The binder covered a patch of the bacterial ribosomal silencing factor RsfS where strands, helices and loops brought together aromatic and aliphatic side chains, with acidic ones alongside. All structures and binding outcomes here were computed, and none of these binders was made or measured.

Target sequence: MDIRTKQRAVVEALEDVKGRDIVVFNVAAQTAYFERVVIASGDSNRQVNALATHVHQKLKAMGANVVGIEGRRNGEWVLVDLGDIVVHVMHPAVRSHYNLEELWGGKEVKLKKETKARPAAKARRAAPKKKPARGKTVRSRSRK

Starting minibinder sequence: QRIVSIREETFPKTGEPFLVITTSGGRELRMPASMTPTMLAKIFPQFPKEEFRAAYDEYLRERQ

On the target, the strands supplied Glu70, Trp77, Leu79 and Asp81, the helices His97, Tyr98 and Leu103, and a loop Tyr33 and Phe34. Every mutation was made in the binder, and each variant was built on and compared with the best design so far.

## Positions 11, 43 and 44

The first variant had methionine in place of Phe11, valine in place of Ile43 and lysine in place of Phe44. Phe11 had rested on the target's His97 and Tyr98, Ile43 on its Trp77, and Phe44 on its Leu103.

This variant was predicted to bind worse and was dropped. Its placement was uncertain, but trimming hydrophobic side chains and putting a charge beside a leucine probably cost packing.

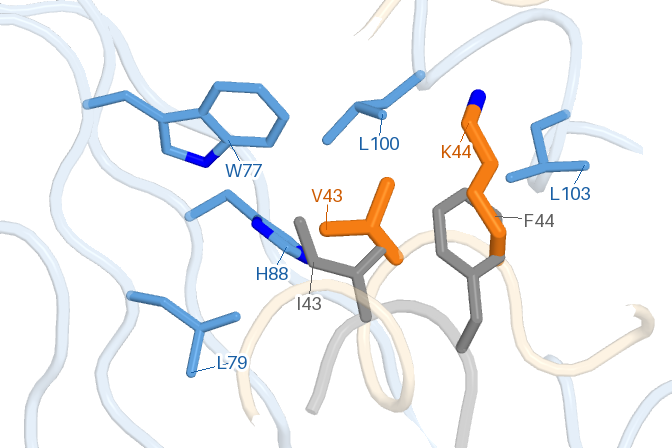
Valine in place of Ile43 and lysine in place of Phe44 near the target's Trp77 and Leu103, with old side chains gray, new ones orange and target residues blue. These views use one predicted model apiece and draw its polar contacts as dashes; only those that persist from model to model count as bonds in the text.

## Positions 16, 42 and 43

Next came valine in place of Glu16 and glutamate in place of both Lys42 and Ile43. Glu16 had grazed the target's His97, and Ile43 had met its Trp77. Lys42 had lain against the target's Glu70 and Leu79, forming a salt bridge with Asp81.

With these mutations, predicted binding weakened sharply. No reliable pose emerged, though the target's acids plausibly repelled the new glutamates.

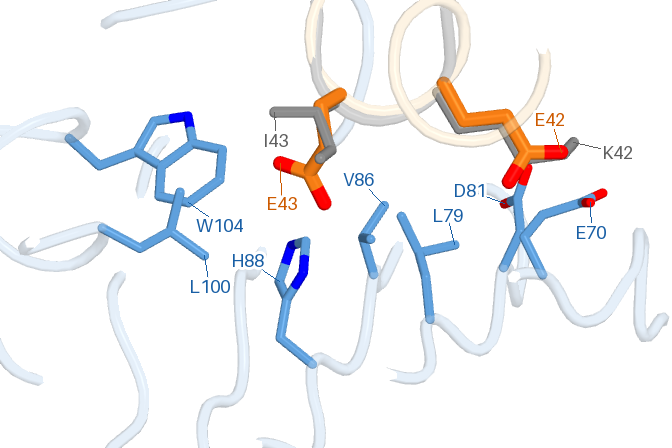
Glutamate in place of Lys42 and Ile43, laid onto the earlier pose near the target's Glu70, Leu79 and Asp81.

## Positions 16, 42 and 43 again

The same residues, with the same contacts, were changed differently: aspartate in place of Glu16, histidine in place of Lys42 and glutamine in place of Ile43.

Introduced into this binder, the trio was a large predicted setback. The new contacts were unresolved. Histidine, shorter and mostly uncharged, probably could not keep the salt bridge, and polar glutamine may have suited the hydrophobic surface poorly.

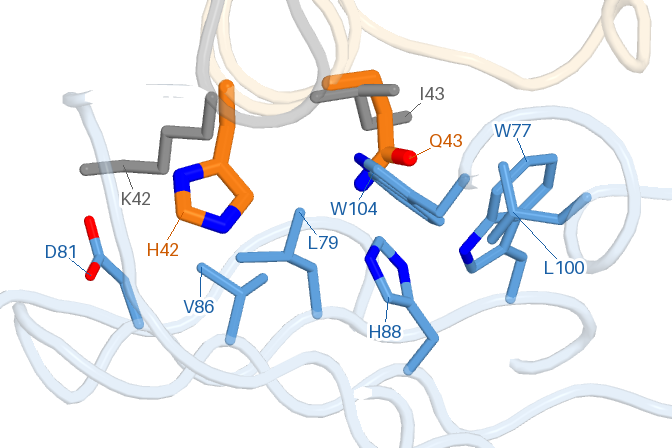
Histidine in place of Lys42 and glutamine in place of Ile43, laid onto the earlier pose near the target's Trp77 and Asp81.

## Positions 32, 38 and 42

This variant put tryptophan in place of Pro32, lysine in place of Thr38 and asparagine in place of the salt-bridging Lys42. Pro32, on the binder's third strand, had nestled against the target's Trp77 and Tyr98, while Thr38 had brushed its Glu70.

There was reason to expect much weaker binding. Without a dependable pose, crowding by tryptophan and loss of the salt bridge remained only likely causes.

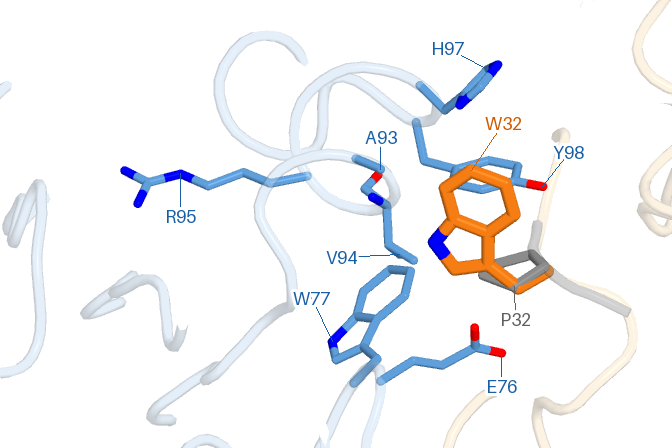
Tryptophan in place of Pro32, laid onto the earlier pose near the target's Trp77 and Tyr98.

## Positions 18, 32 and 44

Here tyrosine stood in place of Phe18, glutamate in place of Pro32 and arginine in place of Phe44. Between them, the old residues had covered the target's Tyr98, Trp77 and Leu103.

The modelled interface was likely far worse than that of the best design so far. The binder could not be placed reliably, perhaps because burying charges against nonpolar groups is costly.

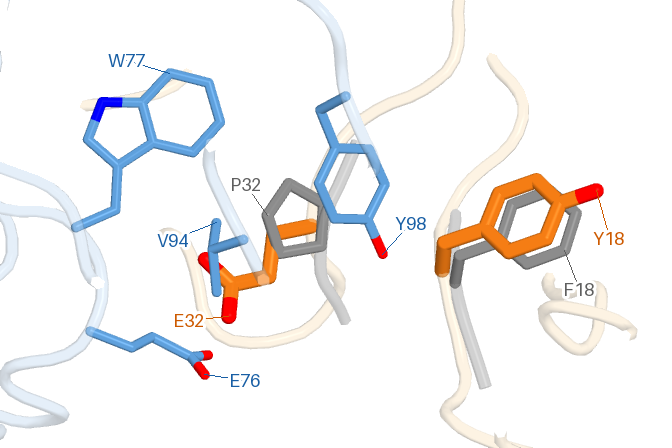
Tyrosine in place of Phe18 and glutamate in place of Pro32, laid onto the earlier pose near the target's Trp77 and Tyr98.

## Positions 31, 35 and 42

The mutations were alanine in place of Met31, phenylalanine in place of Met35 and arginine in place of Lys42. Both methionines had leaned on the target's Trp77, and the lysine had paired with its Asp81.

The prediction for this variant was worse binding, so the starting design stayed. Its contacts were uncertain. Arginine kept the positive charge, which suggested a problem of shape, either there or around the target's Trp77.

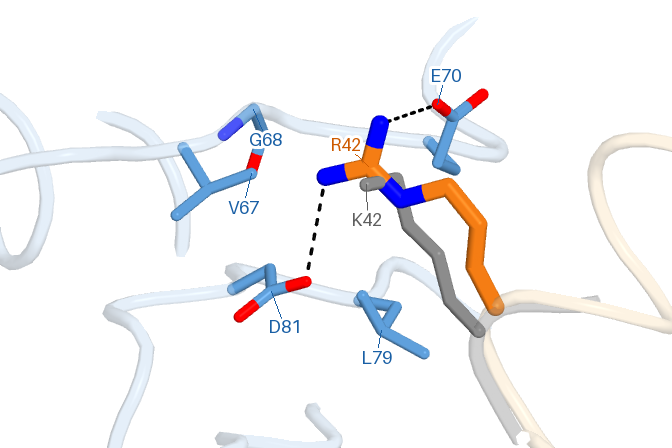
Arginine in place of Lys42 near the target's Glu70, Leu79 and Asp81.

## Positions 13, 18 and 27

Glutamate went in place of Lys13, Phe18 and Arg27. Only Phe18, on the second strand, had held a steady contact, against the target's Tyr98.

With these glutamates, predicted binding improved greatly, and all were carried forward. Glu18 hydrogen-bonded to the target's His97 and Tyr98, both able to donate to a carboxylate, while the other two found no lasting partner. The pose shifted: the binder's Pro45 traded the target's Tyr33 for Thr31 and Trp104, and Lys42 left the target's Glu70. The hydrogen bonds probably helped, although the altered charge and pose could have too.

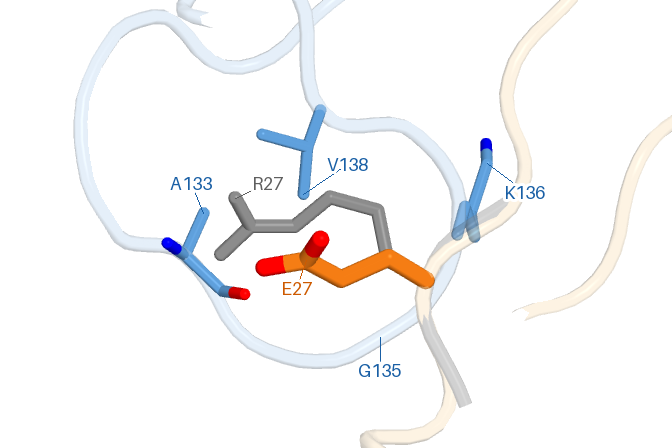
Glutamate in place of Arg27 near the target's Lys136 and Val138, with the old binder laid onto the new pose.

## Positions 32, 38 and 43

This variant carried asparagine in place of Pro32, tyrosine in place of Thr38 and threonine in place of Ile43. Pro32 had touched the target's Trp77 and Tyr98, Thr38 its Glu70, and Ile43 its Trp77.

In this binder, the set was a predicted setback and was not kept. In a shifted pose, Asn32 retained its aromatic neighbours and hydrogen-bonded to the target's Glu76 and Tyr98, while Tyr38 bonded to its Asp81. Thr43, however, only skimmed the surface, so the added hydrogen bonds may not have repaid the lost hydrophobic packing.

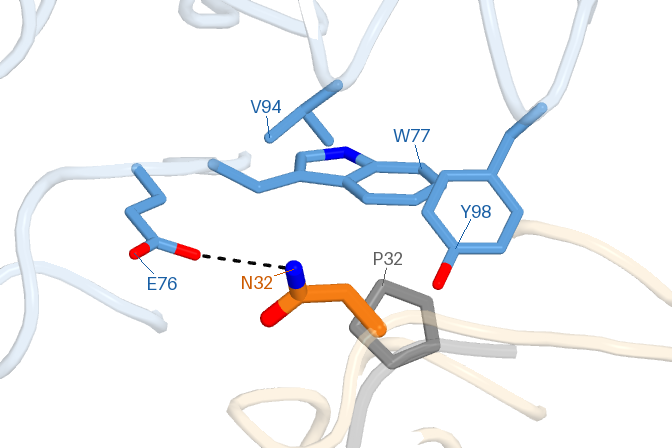
Asparagine in place of Pro32 near the target's Glu76, Trp77 and Tyr98.

## Positions 18, 28 and 45

Next were isoleucine in place of Glu18, histidine in place of Glu28 and tryptophan in place of Pro45. Glu18 had bonded to the target's His97 and Tyr98, Glu28 had grazed its Lys136, and the loop residue Pro45 had met its Thr31, Phe34 and Trp104.

There were grounds to expect stronger binding, and this became the best design so far. Trp45 kept proline's partners and also reached the target's Val27, Gln30 and Val109. As the pose moved, Ile43 gained contact with the target's His88 and a backbone hydrogen bond to its Trp104. Ile18 and His28 touched little, so the broader packing probably outweighed the lost bonds.

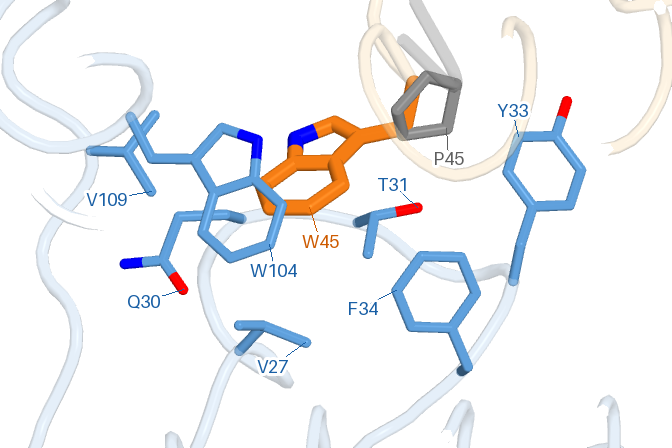
Tryptophan in place of Pro45 near the target's Val27, Phe34, Trp104 and Val109.

## Positions 34, 43 and 44

This variant had asparagine in place of Ser34, valine in place of Ile43 and isoleucine in place of Phe44. Ser34 had lain against the target's Asn74, Ile43 against its Trp77, His88 and Leu100, and Phe44 against its Leu103.

The computed interface fell far short of that of the best design so far. Val43 no longer reached the target's His88 or Leu100, Ile44 had no steady contact, and Asn34 hardly met its partner. The smaller hydrophobic residues seemingly left the surface underfilled.

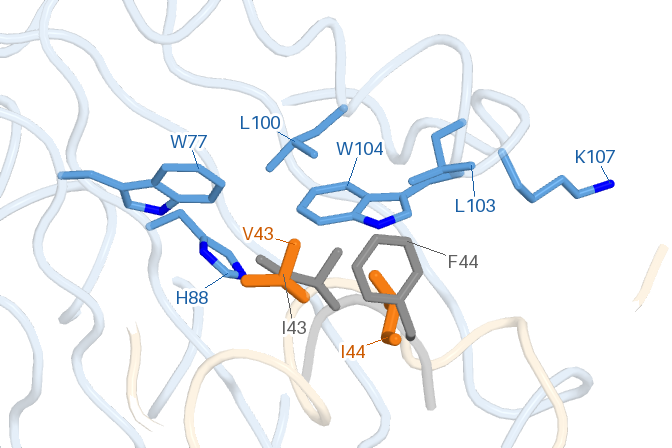
Valine in place of Ile43 and isoleucine in place of Phe44 near the target's Trp77, His88, Leu100 and Leu103.

## Positions 38, 39 and 42

The binder's first helix received glutamine in place of Thr38, valine in place of Met39 and asparagine in place of Lys42. Thr38 had touched the target's Glu70, and Met39 its Glu70, Trp77 and Leu79. Lys42 had lain along the target's Phe34, Leu79 and Val86 while pairing with Asp81.

This variant, by prediction, bound far worse. No trustworthy pose resulted, but valine probably lacked methionine's reach, and asparagine could not form a salt bridge.

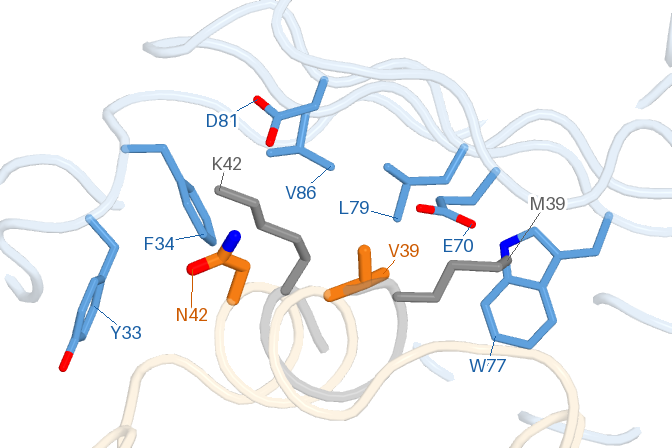
Valine in place of Met39 and asparagine in place of Lys42 near the target's Trp77, Leu79 and Asp81.

## Positions 36, 42 and 45

Here aspartate went in place of Thr36, alanine in place of Lys42 and proline in place of Trp45. Thr36 had hydrogen-bonded to the target's Glu70, Lys42 had paired with its Asp81, and Trp45 had covered the patch around its Phe34.

With these mutations, modelled binding weakened greatly, and the binder's position was unclear. Removing the salt bridge while setting an acid beside the target's Glu70 was a plausible cause.

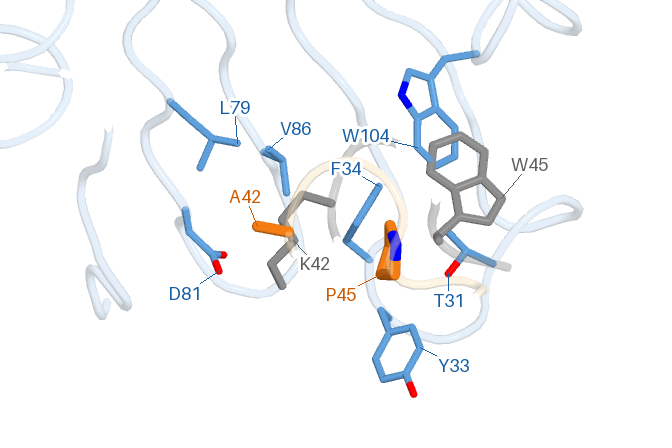
Alanine in place of Lys42 and proline in place of Trp45 near the target's Phe34, Asp81 and Trp104.

## Positions 32, 39 and 45

This variant put tyrosine in place of Pro32 and glutamine in place of both Met39 and Trp45. The first two had shared the target's Trp77, while Trp45 had spread over its Phe34, Trp104 and their neighbours.

Introduced together, these were a major setback for predicted binding. The contacts could not be established, but bulk at position 32 and polarity at two hydrophobic sites may each have hurt.

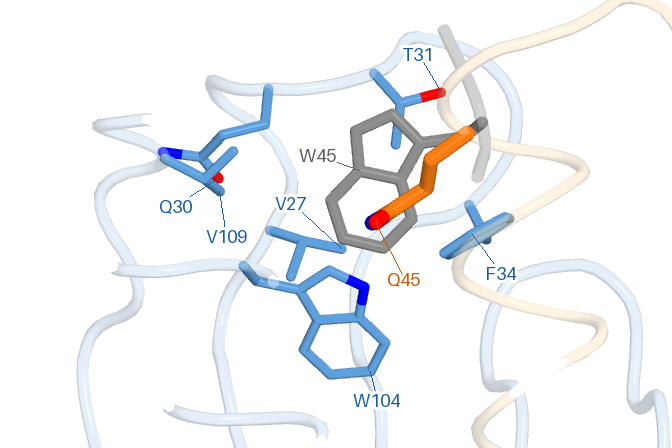
Glutamine in place of Trp45, laid onto the earlier pose near the target's Phe34 and Trp104.

## Positions 11, 18 and 45

Next came serine in place of Phe11, glutamate in place of Ile18 and proline in place of Trp45. Phe11 had rested on the target's His97, Ile18 had brushed its Tyr98, and Trp45 had covered the patch around its Trp104.

There was reason to expect stronger binding, and all three were kept. Glu18 regained its hydrogen bonds, and a shift in pose brought the binder's Glu13 and Thr14 against the target's His97, which Ser11 only grazed. Pro45 covered less than tryptophan had, and Ile43 lost its backbone bond. The gains around the target's His97 and Tyr98 apparently outweighed those losses.

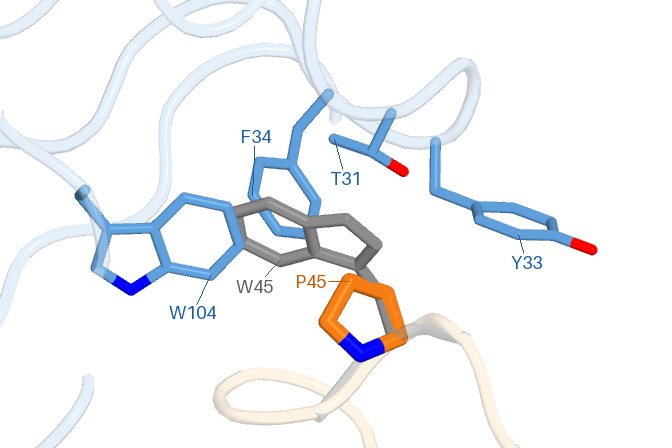
Proline in place of Trp45 near the target's Thr31, Phe34 and Trp104, with the old binder laid onto the new pose.

## Positions 18, 25 and 32

This variant had alanine in place of both Glu18 and Pro32, and asparagine in place of Gly25. Glu18 had bonded to the target's His97 and Tyr98, Pro32 had met its Trp77 and Tyr98, and Gly25 had lacked a steady partner.

Its predicted interface was far poorer than that of the best design so far. Ala32 kept proline's contacts and added a backbone hydrogen bond, but Ala18 lost touch with the target, as did Thr14 in the shifted pose. Losing glutamate's bonds with little compensation was a likely cause.

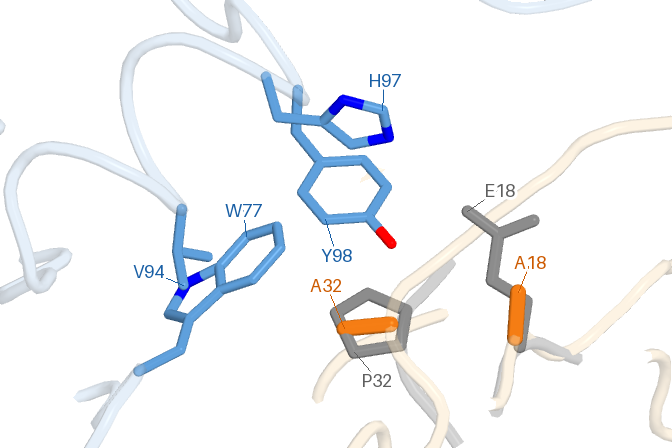
Alanine in place of Glu18 and Pro32 near the target's Trp77, His97 and Tyr98.

## Positions 13, 30 and 35

The mutations were tyrosine in place of Glu13, tryptophan in place of Arg30 and leucine in place of Met35. Glu13 had leaned on the target's His97, Arg30 had skimmed its Tyr98, and Met35 had touched its Trp77.

This variant was expected to bind far worse and was dropped. Trp30 and Leu35 kept similar contacts, but the pose moved, Tyr13 met the target's Pro128 instead, and Glu18 lost its bond to the target's His97. A looser hold on that histidine may explain the decline.

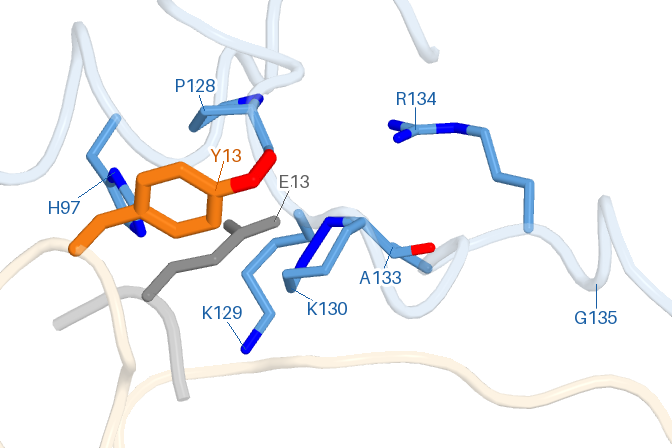
Tyrosine in place of Glu13 with the target's His97 and Pro128.

## What the predictions favored

The best design overall came from the variant at positions 11, 18 and 45, and was predicted to bind far better than the start. Altogether it carried serine in place of Phe11, histidine in place of Glu28, and glutamate in place of Lys13, Phe18 and Arg27.

Final sequence: QRIVSIREETSPETGEPELVITTSGGEHLRMPASMTPTMLAKIFPQFPKEEFRAAYDEYLRERQ

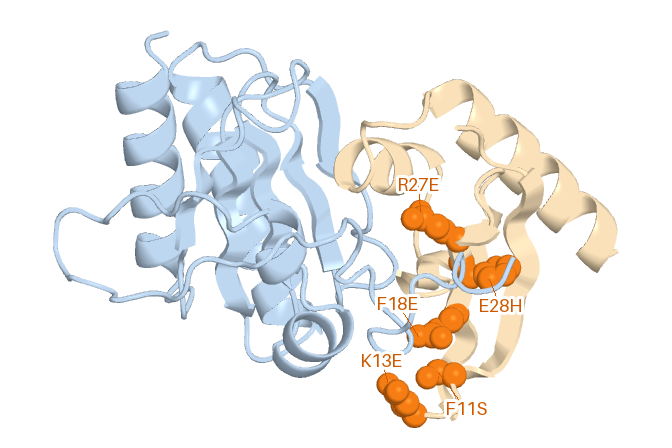
The final complex, with the target pale blue, the binder pale orange and side chains that differ from the start as orange spheres.

Because mutations always came in groups, each position's role remained an inference. The predictions favored a hydrophobic centre, with the binder's Met31, Pro32, Met35, Met39 and Ile43 around the target's Trp77, and Phe44 on its Leu103. Around that centre, they favored matched polar partners: Lys42 for the target's Asp81, Thr36 for its Glu70, and Glu18 for its His97 and Tyr98. Binder position 45 accepted proline or tryptophan, and the only gain made while giving up Glu18 included that tryptophan.

The predictions argued against replacing the binder's Lys42, even with arginine, or exchanging its Pro32. They also disfavored variants with smaller, polar or charged side chains at binder positions 39, 43 and 44, even when new hydrogen bonds formed elsewhere.